Interviewer: The target is an RNA-binding protein from Candidatus Magasanikbacteria.

Target sequence: MPLSFLGDTLKNRIAAQTPLKKQLQASRIVECAKELLLEMFGKEQERNIAALFLKNRTLTISCANSAVAQEVRLRQQEIVNGVNAKIGKNEVDRIRYLL

Starting minibinder: SATDFLAEVLEFLRLMLRFLQQNPSWLPEVKQENRLIARDLRASVPELAKTPEQRELIRQARRTIRAIRRLIRRVERAQQ

Predicted structure:
């Protein structure tokens, strides 16, 4: 069996856009967002703000109270820009916050 | 290059390990993908393991595959 055929099998597996791979990519983006939020808001606010998930290029952020939500709203573009910078790609377009 | 590709495989496996840690409900899909990557990587070793750097990347990938298996077993025990 030619080795190029075997290498192509692994290559095709890694390249496939499966539901799992999409979730892995979204999960990485959420992890980058968690790091960014810690940098922006500090460890004191860690319990009060959490990146939850990415869907349709919208990052949903949990906010413990209306004061935190207002900060997220006011700094939305800073969050988007910071997360995309940590990823190295333009993957997030907007923020959605939840109280 | 083969080195760049092996680095991509390793990063995928590391991402999958972290993902399962945070998303245990995806265990069946991760388990299957880990099995298939392990099989396909083993089959590709003769072509991909030409340099010391490539062999090191393969060693790291295999280590990560085993870490994923250990985590799968831990999650399965916790679900019983």
């Amino acid at each position: 069996m030619p080795l190029s055929f075997l290498g192509d099998t692994l290559k095709n597996r890694i390249a496939a856009q499966t539901p799992l791979k999409k979730q892995l990519q979204a999960s990485r983006i959420v992890e980058c967002a968690k790091e960014l939020l810690l940098e922006m808001f500090g460890k004191e606010q860690e319990r009060n703000i959490a990146a939850l998930f990415l869907k349709n290029r919208t990052l949903t952020i949990s906010c413990a109270n209306s004061a935190v939500a207002q900060e997220v709203r006011l700094r939305q573009q800073e969050i988007v820009n910071g997360v995309n910078a940590k990823i190295g790609k333009n993957e997030v377009d907007r923020i959605r916050y939840l109280l | 290059s083969a080195t760049d590709f092996l680095a991509e495989v390793l990063e995928f496996l590391r991402l999958m390990l972290r993902f399962l840690q945070q998303n245990p409900s995806w265990l069946p899909e991760v388990k299957q993908e880990n099995r298939l990557i392990a099989r396909d990587l083993r089959a590709s070793v003769p072509e991909l393991a030409k340099t010391p750097e490539q062999r090191e990347l393969i060693r790291q990938a295999r280590r990560t595959i085993r870490a994923i298996r250990r985590l799968i077993r831990r999650v399965e025990r916790a679900q019983q």

Every structure and binding outcome here is computed, and none is measured.

Is predicted binding preserved, improved or reduced by changing binder Met16 to Ile?

Designer: Greatly reduced. Met16, on the first helix, rests against target Leu24, and with Ile the binder has no reliable placement. A branched side chain may fit poorly where flexible methionine can adapt.

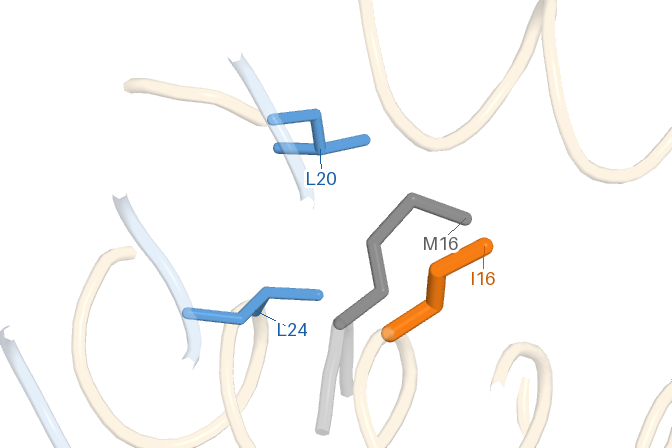
Binder Met16 to Ile near target Leu20 and Leu24, with the old side chain gray, the new one orange and target residues blue. Throughout, dashed lines are the polar contacts of just the one model drawn; the description keeps to bonds found in a majority of the models.

Interviewer: Does a binder with Glu33 to Tyr and Ser44 to Ala bind more tightly than the incumbent, our best design so far?

Designer: No; predicted binding is far weaker. On the second helix, Glu33 touches target Leu20 and forms a salt bridge with target Arg13, while Ser44 hydrogen-bonds to the backbone of target Leu6. The candidate removes both charge and hydroxyl and finds no convincing pose, so either loss could matter.

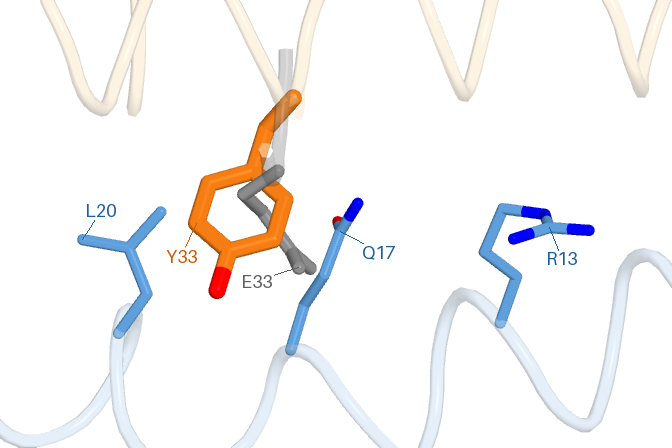
Binder Glu33 to Tyr, with target Arg13, Gln17 and Leu20.

Interviewer: Can the Leu36 to Asp candidate out-bind the incumbent?

Designer: No, it ties in the prediction. Asp keeps this second-helix position against target Arg13 and adds a salt bridge, but binder Ile37 loses contact with target Ile14. The effects may cancel, and the starting design stays.

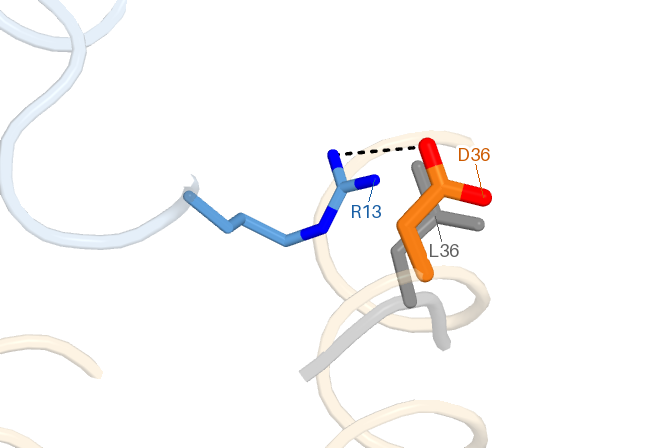
Binder Leu36 to Asp beside target Arg13.

Interviewer: Would Phe5 to Leu with Glu33 to Phe likely compromise the binder's hold?

Designer: Yes, severely, the model predicts. Phe5, on the first helix, lies against target Leu10, Lys11 and Ile14. Leu offers less surface, and Phe33 cannot form a salt bridge with target Arg13. No dependable complex emerges, and the effects aren't separated.

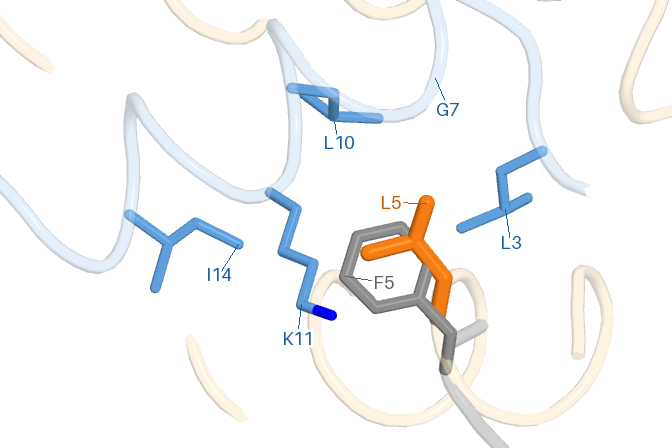
Binder Phe5 to Leu, with target Leu10, Lys11 and Ile14.

Interviewer: What is the predicted binding consequence of pairing binder Phe5 to Leu with Glu8 to Gln?

Designer: None, so the incumbent stays. Leu5 retains only target Lys11, and Gln8 just grazes target Ile14, where Glu8 packed. Binder Leu15 and Glu29 also lose target Leu24 and Leu20, respectively. These losses don't explain a tie, but the tolerance of Leu5 casts suspicion on Phe33 in the previous candidate.

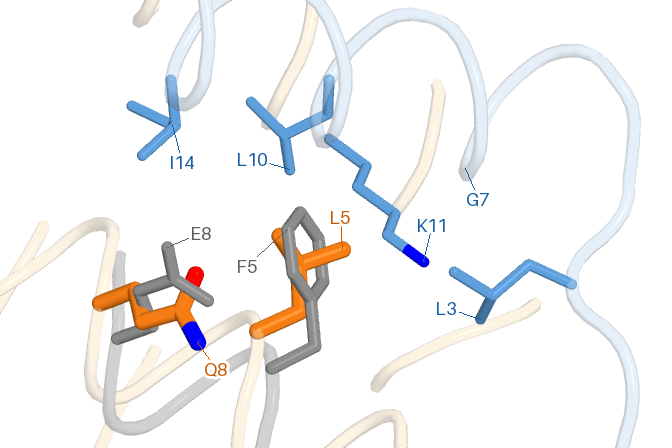
Binder Phe5 to Leu and Glu8 to Gln, with target Leu10, Lys11 and Ile14.

Interviewer: In the model, do the binder replacements Glu8 to Phe, Ala43 to Val and Leu48 to Gln tighten or loosen the complex?

Designer: They loosen it drastically, leaving the pose uncertain. Originally Glu8 meets target Ile14, while Ala43 and Leu48 on the second helix only brush target Leu6 and Leu10. Such modest contacts don't identify a cause.

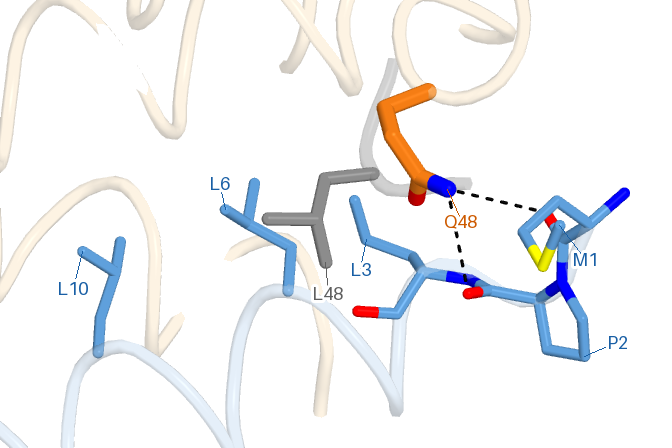
Binder Leu48 to Gln, with target Leu3, Leu6 and Leu10.

Interviewer: Is binding preserved, improved or reduced following binder Ala2 to Thr and Gln22 to Arg?

Designer: Improved in the prediction, and both carry forward. On the first helix, Gln22's hydrogen bond to target Glu31 becomes a salt bridge from Arg, and elsewhere binder Leu41 gains contact with target Leu10. Position 2 makes no lasting contact either way, so the charge pair is the likelier cause, though it isn't isolated.

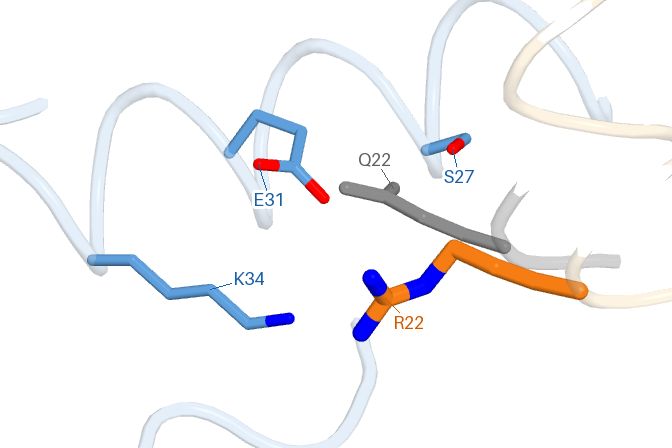
Binder Gln22 to Arg, with target Ser27, Glu31 and Lys34.

Interviewer: Does the candidate with Trp26 to Tyr, Ala43 to Arg and Ser44 to Asn bind more tightly than the incumbent?

Designer: No; modelled binding is much weaker, without a trustworthy pose. Trp26, in the binder's loop, covers target Pro19, Leu20 and Gln23. Tyrosine's smaller ring may cover them less well, but the two replacements near target Leu6 could also contribute.

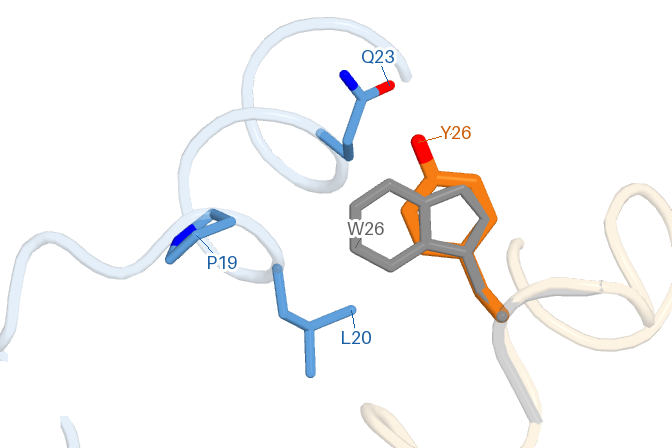
Binder Trp26 to Tyr, overlaid on the earlier design's pose, with target Pro19, Leu20 and Gln23.

Interviewer: Can the Leu36 to Gly candidate out-bind the incumbent?

Designer: Yes, it is predicted to, and it takes over. Leucine's packing against target Arg13 gives way to a hydrogen bond from the binder's backbone, and binder Glu33 regains its salt bridge to that arginine. Removing the side chain may let the arginine approach more closely.

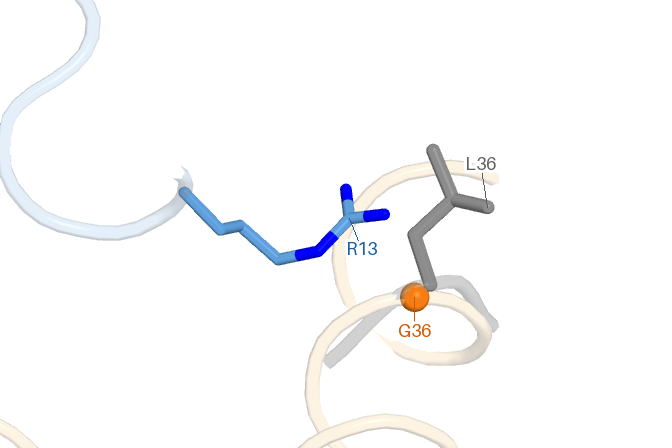
Binder Leu36 to Gly beside target Arg13.

Interviewer: Would Leu15 to Asn with Arg39 to Ile likely compromise the binder's hold?

Designer: Yes, a weaker hold is expected. Leu15, on the first helix, packs against target Leu24 and Arg28, which polar Asn hardly reaches. Binder Arg22 also loses a hydrogen bond to target Ser27. Ile39 removes a positive charge near target Arg13 but makes no steady contact, and any relief seems insufficient.

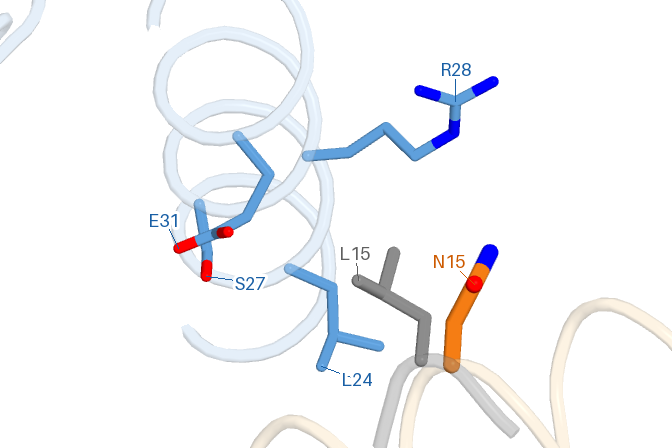
Binder Leu15 to Asn, with target Leu24, Ser27, Arg28 and Glu31.

Interviewer: What verdict describes the predicted effect of binder Val30 to Gly?

Designer: Decline. Val30, on the second helix, sits against target Leu20. Gly nearly loses that contact, and binder Arg22's bond to target Ser27 disappears. Lost hydrophobic packing is a plausible cause, as is a more flexible helix.

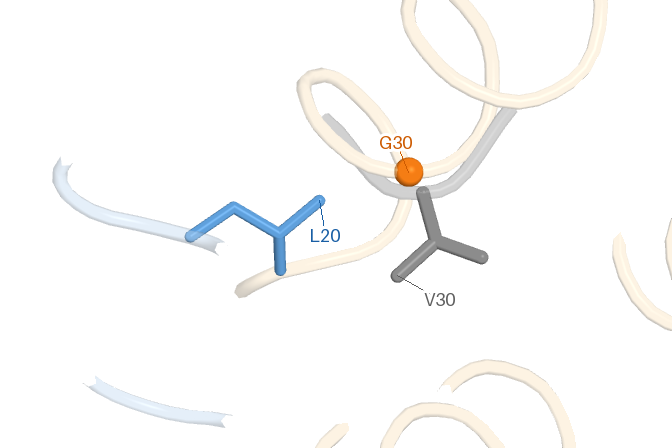
Binder Val30 to Gly beside target Leu20.

Interviewer: Do binder Val30 to Thr, Gly36 to Gln and Asp40 to Leu tighten or loosen the modelled complex?

Designer: They loosen it sharply, and no clear arrangement remains. Asp40 touches target Thr9 and Leu10 and makes a salt bridge with target Arg13, which Leu cannot do. Gln36 restores bulk beside that arginine, and Thr30 brings a hydroxyl near target Leu20. Any of these might hurt.

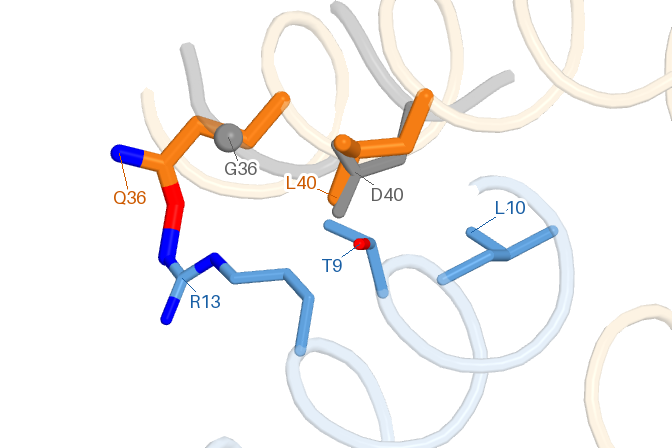
Binder Asp40 to Leu and Gly36 to Gln, with target Thr9, Leu10 and Arg13.

Interviewer: Is binding preserved, improved or reduced with binder Met16 to Val, Trp26 to Phe and Leu41 to Tyr?

Designer: Heavily reduced in the prediction, with no credible docking. The original residues meet target Leu24, the patch around target Leu20, and target Leu10, respectively. Branching at 16 and a smaller ring at 26 echo earlier setbacks, although bulky Tyr41 may share the blame.

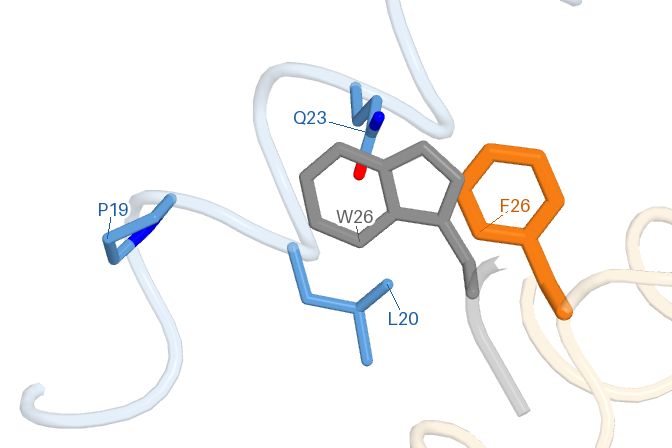
Binder Trp26 to Phe, with target Pro19, Leu20 and Gln23.

Interviewer: Does the candidate with Arg22 to Asn and Ser44 to Asn bind more tightly than the incumbent?

Designer: No; computed binding is weaker. Short, neutral Asn22 loses the bonds to target Ser27 and Glu31, and binder Leu41 leaves target Leu10. Asn44 packs against target Leu6 and hydrogen-bonds to the target backbone at Leu6 and Gly7, apparently without compensating.

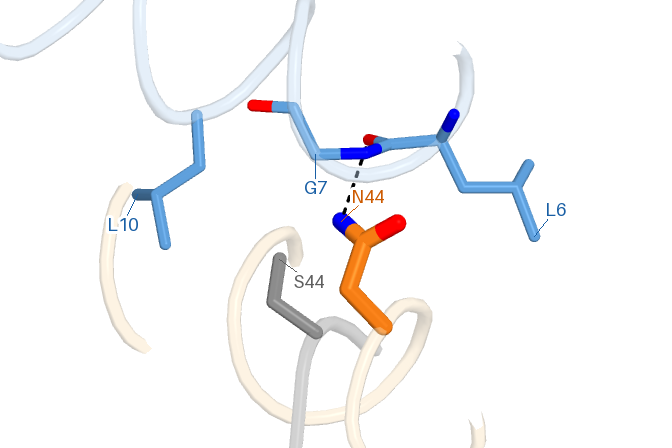
Binder Ser44 to Asn, with target Leu6, Gly7 and Leu10.

Interviewer: Can a candidate with Phe12 to Glu, Glu33 to Tyr and Arg62 to Gln out-bind the incumbent?

Designer: Yes, in the model it can, and all three are kept. On the first helix, Phe12 touched target Ile14, Lys21 and Leu24; Glu keeps only the lysine but forms a salt bridge with it. Tyr33 lies against target Arg13 and Leu20 without the old salt bridge, and binder Ile37 loses that arginine. Position 62, on the third helix, has no steady target contact.

No replacement earns sole credit. Since Tyr33 is accommodated here, its earlier setback may reflect Ala44 or the different surrounding sequence.

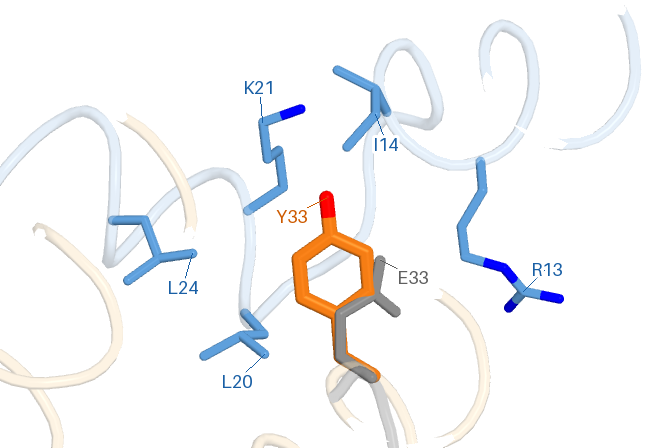
Binder Glu33 to Tyr, with target Arg13, Ile14, Leu20, Lys21 and Leu24.

Interviewer: Would Val9 to Tyr with Leu15 to Asp likely compromise the binder's hold?

Designer: Yes, the predicted loss is large, and the pose becomes unreliable. Tyr may be too big where Val9 meets target Ile14, while Asp15 would put a charge against hydrophobic target Leu24, even with target Arg28 nearby.

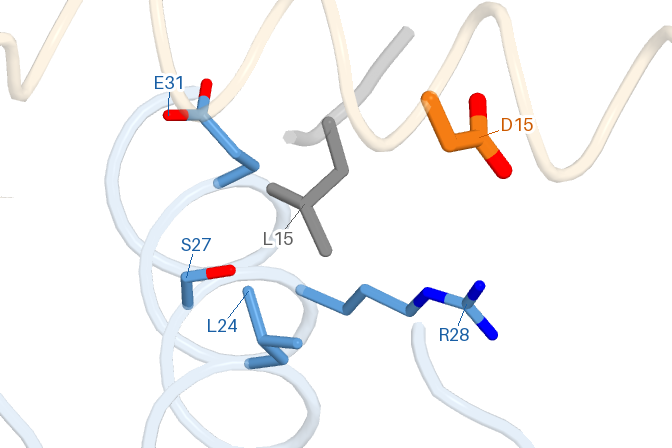
Binder Leu15 to Asp, with target Leu24, Ser27, Arg28 and Glu31.

Interviewer: Which design is best overall?

Designer: The binder carrying Ala2 to Thr, Phe12 to Glu, Gln22 to Arg, Glu33 to Tyr, Leu36 to Gly and Arg62 to Gln. It is predicted to bind far better than the start, with a confidently modelled interface.

Final sequence: STTDFLAEVLEELRLMLRFLQRNPSWLPEVKQYNRGIARDLRASVPELAKTPEQRELIRQAQRTIRAIRRLIRRVERAQQ

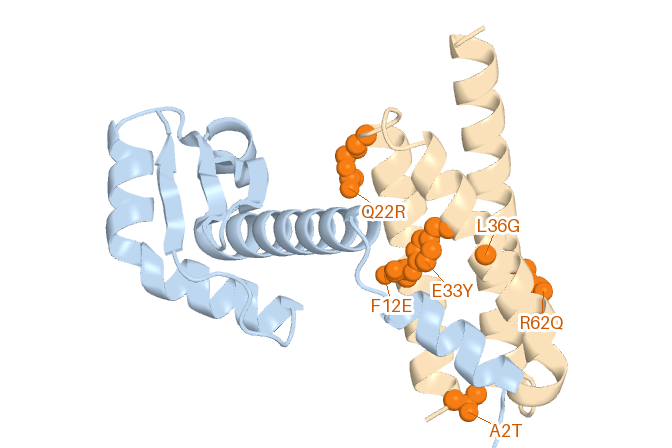
The final complex, with the target pale blue, the binder pale orange and side chains differing from the start as orange spheres.

Interviewer: What does this target want from a binder?

Designer: The predictions favor hydrophobic packing combined with matched charges. Binder Phe5, Val9, Ile37 and Leu41 cover the target's Leu10 and Ile14 patch. Binder Leu15, Met16 and Phe19 meet target Leu24, while binder Phe19, Trp26, Val30 and Tyr33 surround target Leu20.

They also favor binder arginines at 18 and 22 for target Glu31, glutamate at 12 for target Lys21, and aspartate at 40 with glycine at 36 for target Arg13. An extra salt bridge is no guarantee, as binder Asp36 shows.

They argue most directly against Ile at binder position 16 and Gly at 30. Less certainly, because the replacements come in combinations, they discourage polar residues at 15, bulk at 9, smaller rings at 26, and removing the charge at 22 or 40 or the hydrogen-bonding side chain at 44.